Side-chain swaps in a minibinder against an XRE family regulator

The target is an XRE family transcriptional regulator from Eubacteriales.

Target sequence: MNVEYTSNYPSFENRDYYVDLGEHIAFYRKRANITQAQLASRVHITRSYLSRIENSNTSQSFSLELLFNISRELKVPPRYFFEPFPTPAGMED

Starting binder: MKKNKYNRIIIGYKLGKEIEPYLVDLEKLSKKKQKKIIKWLKELKKEGKAKHFLATSPEVGIKEFTVDEIIEILKEN

The two are predicted to dock like this:
Amino acid sequence: MNVEYTSNYPSFENRDYYVDLGEHIAFYRKRANITQAQLASRVHITRSYLSRIENSNTSQSFSLELLFNISRELKVPPRYFFEPFPTPAGMED
Amino acid sequence: MKKNKYNRIIIGYKLGKEIEPYLVDLEKLSKKKQKKIIKWLKELKKEGKAKHFLATSPEVGIKEFTVDEIIEILKEN
Repeated sequence: MNVEYTSNYPSFENRDYYVDLGEHIAFYRKRANITQAQLASRVHITRSYLSRIENSNTSQSFSLELLFNISRELKVPPRYFFEPFPTPAGMED
Repeated sequence: MKKNKYNRIIIGYKLGKEIEPYLVDLEKLSKKKQKKIIKWLKELKKEGKAKHFLATSPEVGIKEFTVDEIIEILKEN
């Protein structure tokens, strides 16, 4: 019982959720025309930590509080981070 | 196996006043859909609506690309 909740790594079952969240964060940050360093500074994390959050190859877990702070900084309501990216008209299958 | 092999792309394109995302899963992409997306990207580029392009890879993470580079990634898929 010594392996506690010390890791920033999501459980195997939740990895894809965090990858999806990270991709949403990366896109909406780029849309806002700010760098990882700028966003990280504004929400009080390191650039390296934000880089892990955004990258699909690391699957970094993070708190809901951080997500809300990111949502506020990017001016994107929190629900959009959990919705699938939309499909353009005419690209439906 | 191969370095920098991308599995997903996120296309930021202008729709009205906003830039909207379109996620393309390269691992599930049919050749018909690939050609359709390439044609659409060329139209967006011509109209000045092709704005942001990200590609992801399990090996290297997420990287930015130009629209022409994304078209090449699609063609090589």

Every verdict on binding is a prediction drawn from a computed structure, and neither is measured.

Round 1. Q: Suppose R8K and L23W are introduced into the binder. What happens to its binding? A: It is predicted to weaken sharply, so the starting design remains the current lead. On strand 1, binder R8 forms salt bridges with target D20 and E23, whereas lysine, with its smaller charged group, reaches only E23. On strand 2, W23 meets target F85 as leucine does, but binder I10 and L54 lose target E23 and A26, respectively. Either the lost bridge or the added bulk could be responsible.

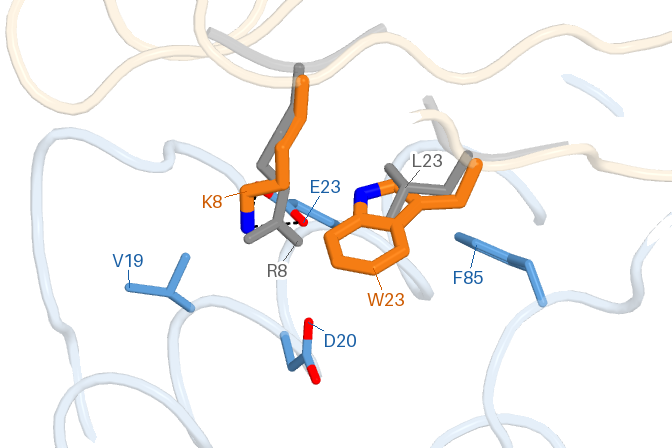
R8K and L23W, with old side chains in gray, new ones in orange, and target V19, D20, E23 and F85 in blue. In every panel, a dashed line is a polar contact in that particular model; the text follows the consensus of the predictions, so the two can differ.

Round 2. Q: Would you say Y13S and I37Y push affinity up or down? A: Far down, the prediction says. In helix 1, Y37 gains packing against target P88 and M91, but on strand 1, serine gives up the contact that Y13 makes with P88. Binder Y22 also loses target M91, and binder K33 loses its hydrogen bond to that residue's backbone. The new ring apparently cannot make up for these losses.

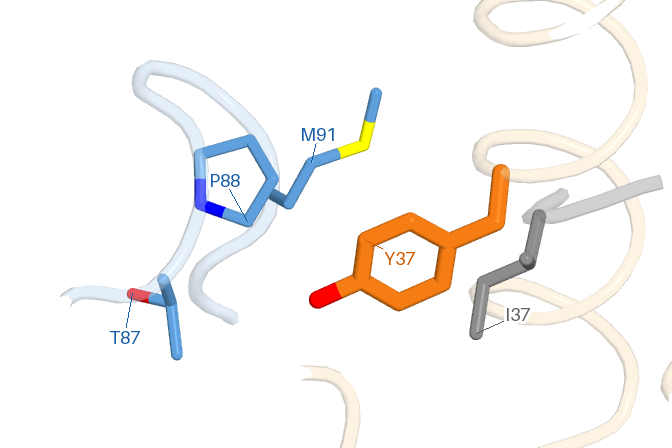
I37Y with target T87, P88 and M91.

Round 3. Q: What happens to binding in the G12F, Y22H, I62Q, E64W variant? A: It is expected to fall steeply. In the current lead, Y22 lies against target T87, P88 and M91, while on strand 4, I62 meets target N55 and E64 pairs with target K30. Binder G12, on strand 1, grazes target F27. The variant cannot be placed reliably on the target, so its contacts offer no explanation.

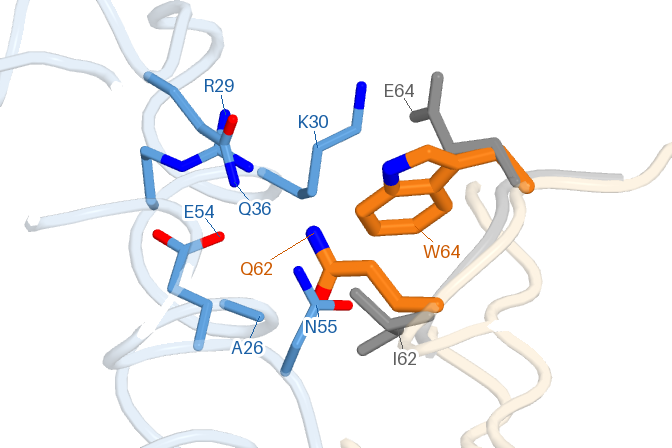
E64W and I62Q, laid onto the earlier design's pose, with target A26, R29, K30, Q36, E54 and N55.

Round 4. Q: Suppose the binder takes on R8W, E20H, K33A and I62T. How does it fare? A: Predicted binding is much weaker, and the variant's pose is again uncertain. Two swaps remove charges that face acidic partners: binder R8 pairs with target D20 and E23, and K33 in helix 1 with target D93. That is a plausible cost, though it cannot be separated from the changes on strands 2 and 4.

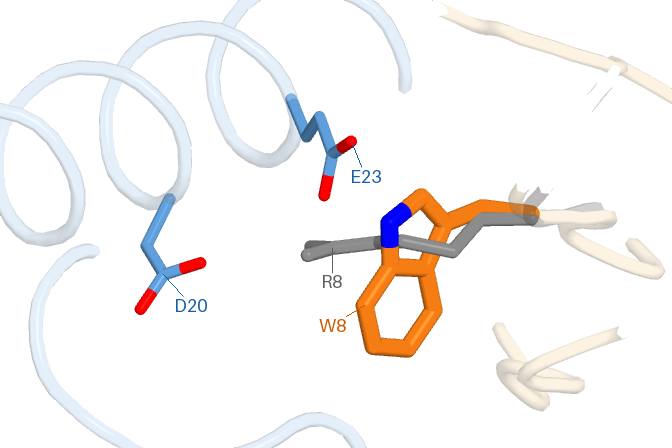
R8W, laid onto the earlier design's pose, with target D20 and E23.

Round 5. Q: In your view, do E43D and I73V move affinity up or down? A: Down, as modelled. These positions, in binder helices 1 and 2, have no lasting contact with the target before or after. A backbone hydrogen bond from binder I62 to target N55 disappears, but the contacts do not show why.

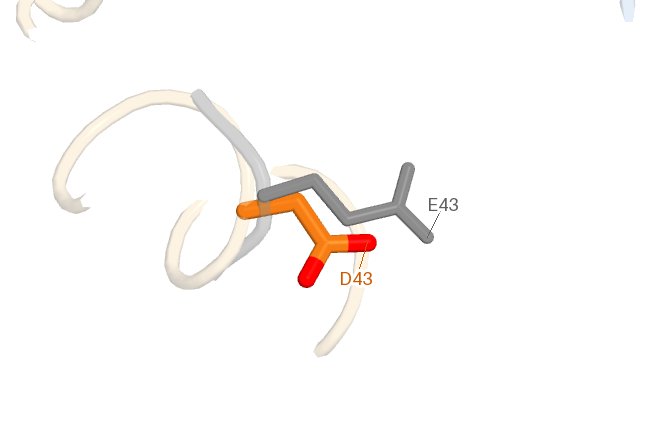
E43D, with no target residue close enough to draw.

Round 6. Q: What happens to binding in the T56Q, E64I variant? A: It is predicted to drop a long way. On strand 3, the longer Q56 gains hydrogen bonds to target E23 and S56. Binder I64 still touches target K30 but cannot form glutamate's salt bridge, and binder I62 loses its backbone bond to target N55. The losses seem to outweigh the new bonds.

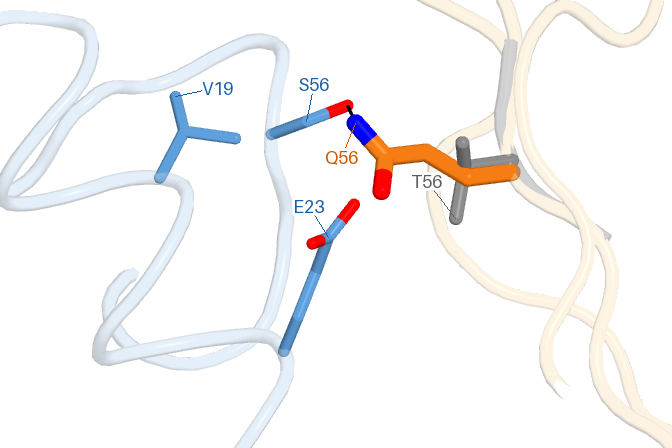
T56Q with target V19, E23 and S56.

Round 7. Q: Suppose H52F is introduced alone. What becomes of binding? A: It is predicted to improve, and this variant becomes the current lead. On strand 3, H52 rests against target R31 only, while phenylalanine reaches target F27, K30 and R31. Its nonpolar ring probably suits the neighbouring aromatic ring and the hydrocarbon stems of the two basic residues. Other contacts shift too: binder N7 gains a hydrogen bond to target N57 and binder I19 picks up F27, while the losses include the bridge from binder R8 to target D20.

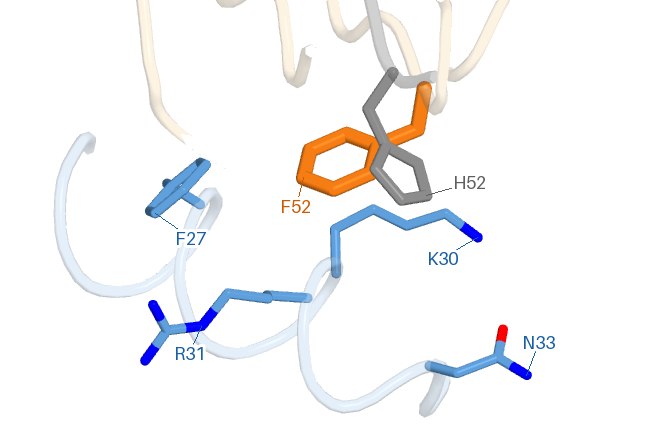
H52F with target F27, K30, R31 and N33.

Round 8. Q: Would you expect I37T to push affinity up or down? A: Neither direction, by the prediction, and the swap is not kept. Both side chains only brush target M91 from helix 1, so there seems to be little to lose.

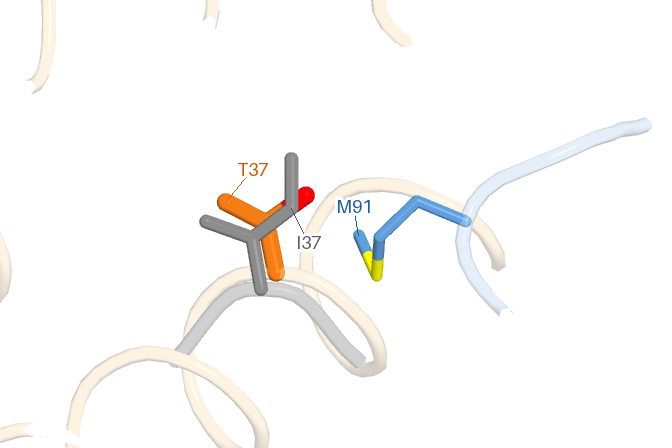
I37T with target M91.

Round 9. Q: What happens to binding in the E64L variant? A: It is expected to go down. Leucine lies against target K30 but forfeits the salt bridge, and a regained backbone bond from binder I19 to target R31 does not compensate. This lone swap suggests that the negative charge matters, which may explain part of round 6.

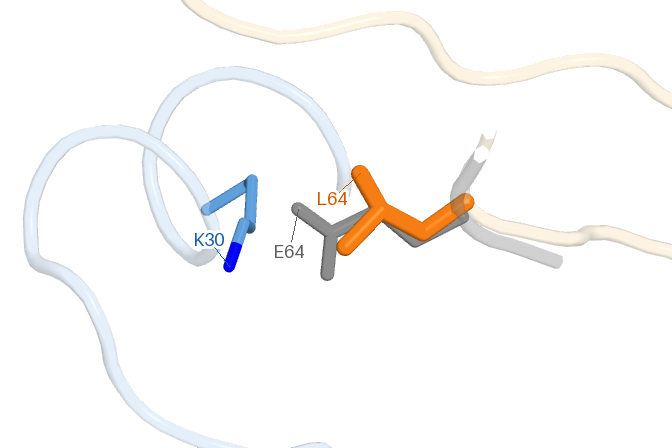
E64L with target K30.

Round 10. Q: Suppose P58K and I62M are introduced. How does binding respond? A: It is predicted to strengthen, and both swaps join H52F in the current lead. Where binder I62 only skims the surface, the longer, flexible methionine settles against target A26 and E54. Loop residue K58 touches target N57 as proline does, and binder S57 gains a backbone hydrogen bond to target N55. Methionine's reach is a plausible cause, but neither swap is tested alone.

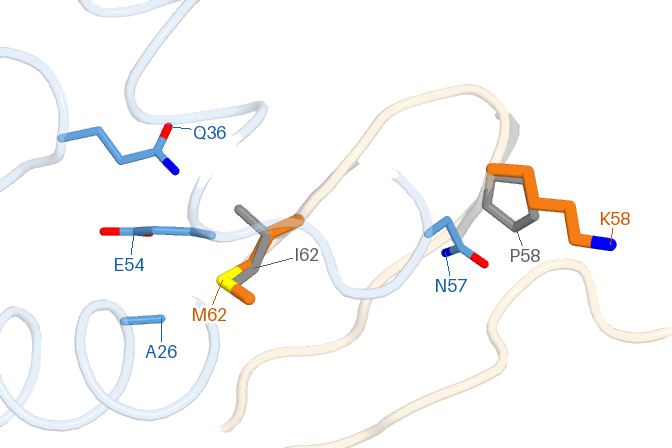
I62M and P58K with target A26, Q36, E54 and N57.

Round 11. Q: Do you think G61L and M62H send affinity up or down? A: Predicted affinity goes far down. Neither new residue holds a contact, so strand 4 loses its packing on target A26 and E54, and binder T56 comes away from target S56. Histidine may fit poorly in methionine's place, or the backbone may need glycine's freedom at position 61.

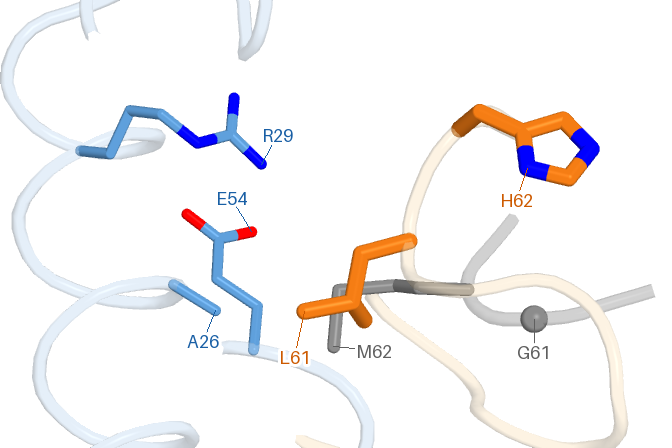
M62H and G61L, with the old binder laid onto the new pose, beside target A26, R29 and E54.

Round 12. Q: What happens to binding in the N7T variant? A: It is expected to stay put, and the current lead is unchanged. Threonine on strand 1 drops asparagine's hydrogen bond to target N57, and several other contacts with that target loop go too. Binder T56 gains a hydrogen bond to target S56, which may offset them.

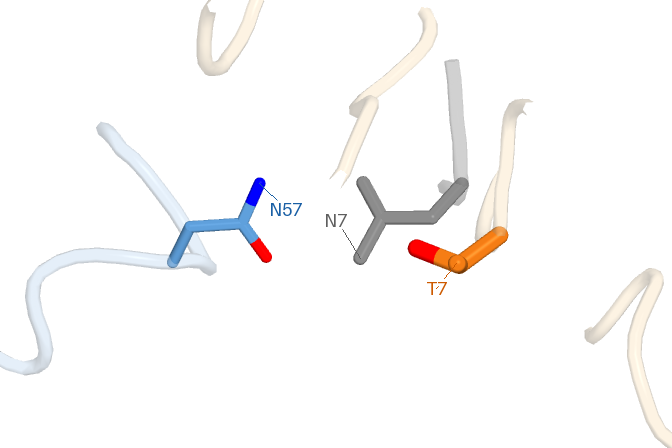
N7T with target N57.

Round 13. Q: Suppose the binder carries E20Q. What happens to its binding? A: Little change is predicted, and E20 stays. Either residue on strand 2 makes only glancing contact with target F27 and P86, so this charge appears to matter little.

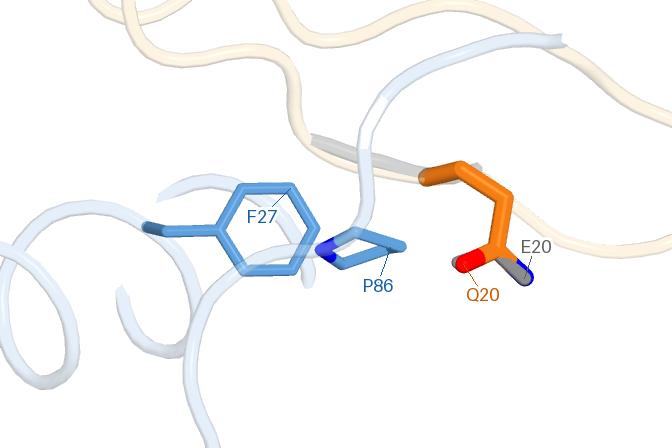
E20Q with target F27 and P86.

Round 14. Q: Which way would you say Y22H and F52Y move affinity? A: Steeply down, as computed. Binder Y52 keeps target K30 but loses F27 and R31, perhaps because its hydroxyl is hard to accommodate. On strand 2, H22 keeps target P88 and trades M91 for P86 and T87, while binder Y13 slips off P88. Two packing sites change at once, so the blame cannot be assigned to either.

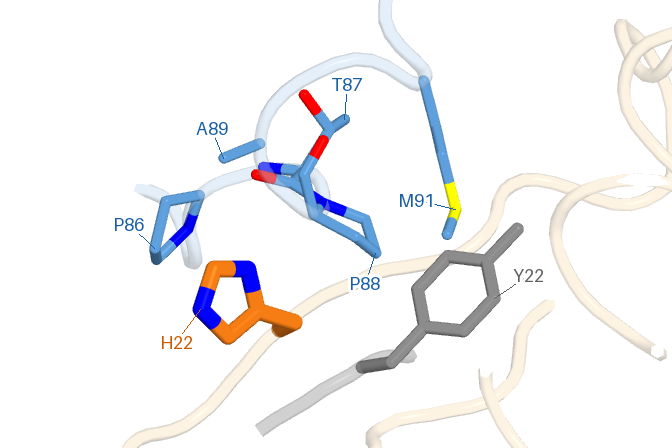
Y22H with target P86, T87, P88, A89 and M91.

Round 15. Q: What happens to binding in the N7T, L23M, E59K, V60I variant? A: It is predicted to go up, and all four swaps enter the current lead. Binder T7 loses the hydrogen bond to target N57, but I60 on strand 4 gains one through the backbone, and loop residue K59 now grazes N57. Binder M23 keeps target F85 and releases E23. Binder R8 regains target D20, and binder I10 and Y22 pick up target F85 and T87, respectively. The benefit may come from a broad resettling, with no single swap shown to cause it.

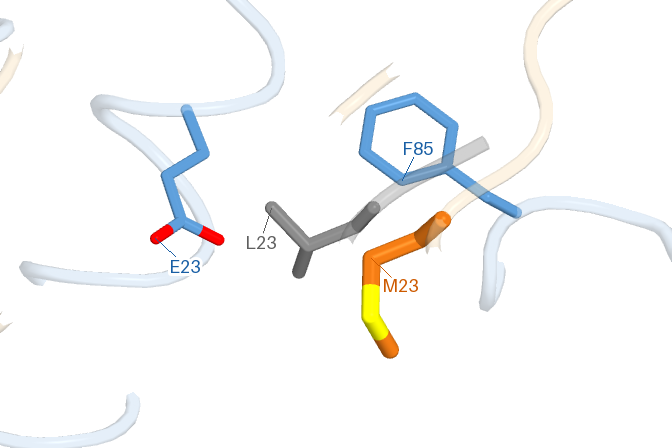
L23M with target E23 and F85.

Round 16. Q: Suppose I19Y, E20T, S57N and K58N are made together. What follows? A: Binding is expected to weaken greatly. In the current lead, K58 forms a salt bridge with target D16, which neutral asparagine cannot keep. On strand 2, Y19 holds target R31 but loses F27, while binder positions 20 and 57 remain marginal. Binder R8, I10 and L54 also lose target D20, F27 and A26, respectively, so both charge pairing and packing probably suffer.

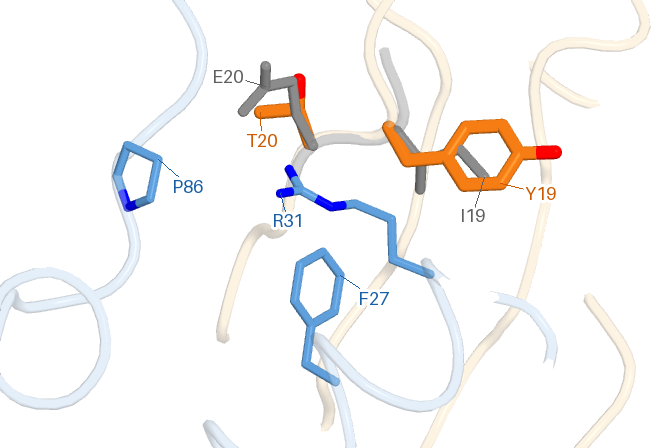
I19Y and E20T with target F27, R31 and P86.

Round 17. Q: In your opinion, does K36N push affinity up or down? A: Neither way, according to the prediction, so K36 stays. The shorter asparagine in helix 1 loses the hydrogen bond to the backbone of target G90 but still rests on target M91. That bond appears dispensable.

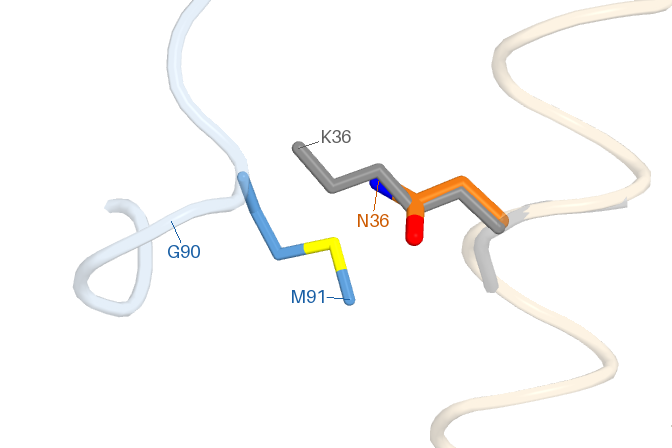
K36N with target G90 and M91.

The best design overall comes from round 15 and carries N7T, L23M, H52F, P58K, E59K, V60I and I62M. It is predicted to bind far better than the start, with a confidently modelled interface.

Final binder: MKKNKYTRIIIGYKLGKEIEPYMVDLEKLSKKKQKKIIKWLKELKKEGKAKFFLATSKKIGMKEFTVDEIIEILKEN

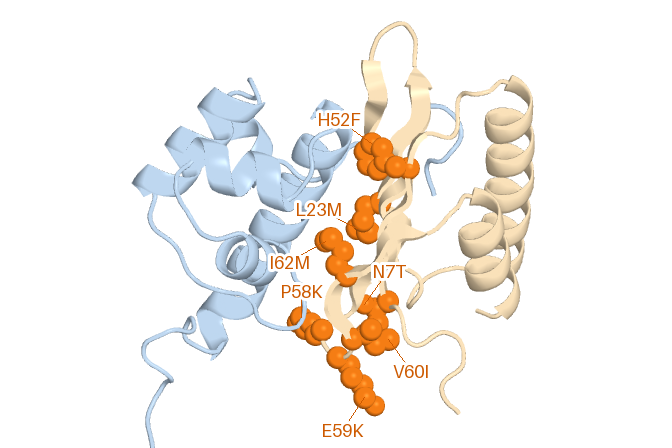
The whole final complex, with the target in pale blue, the binder in pale orange and side chains that differ from the start as orange spheres.

The predictions favor a binder that covers the target helix around A26, F27, K30 and R31 with nonpolar side chains. Phenylalanine at binder position 52 has the clearest support, accompanied by I10, I19, P21, L54 and M62. Along the target loop from F85 to M91, the favored design uses M23 and the aromatic Y13, Y22 and W40.

Around this packing, the predictions favor complementary charges: binder E64 against target K30, which a single swap supports, and binder R8, K33 and K58 against target D20 and E23, D93, and D16, respectively. Binder I60 and M62 add backbone hydrogen bonds to target N57 and N55. Binder positions 7, 20, 36 and 37 tolerate the polar swaps tried singly.

The predictions argue against trading the charge at binder position 64 for hydrophobic contact. Less certainly, because these swaps come in groups, they disfavor replacing R8, Y13, I19, Y22 or G61, neutralizing K33 or K58, adding a hydroxyl to F52, or placing a polar side chain at position 62.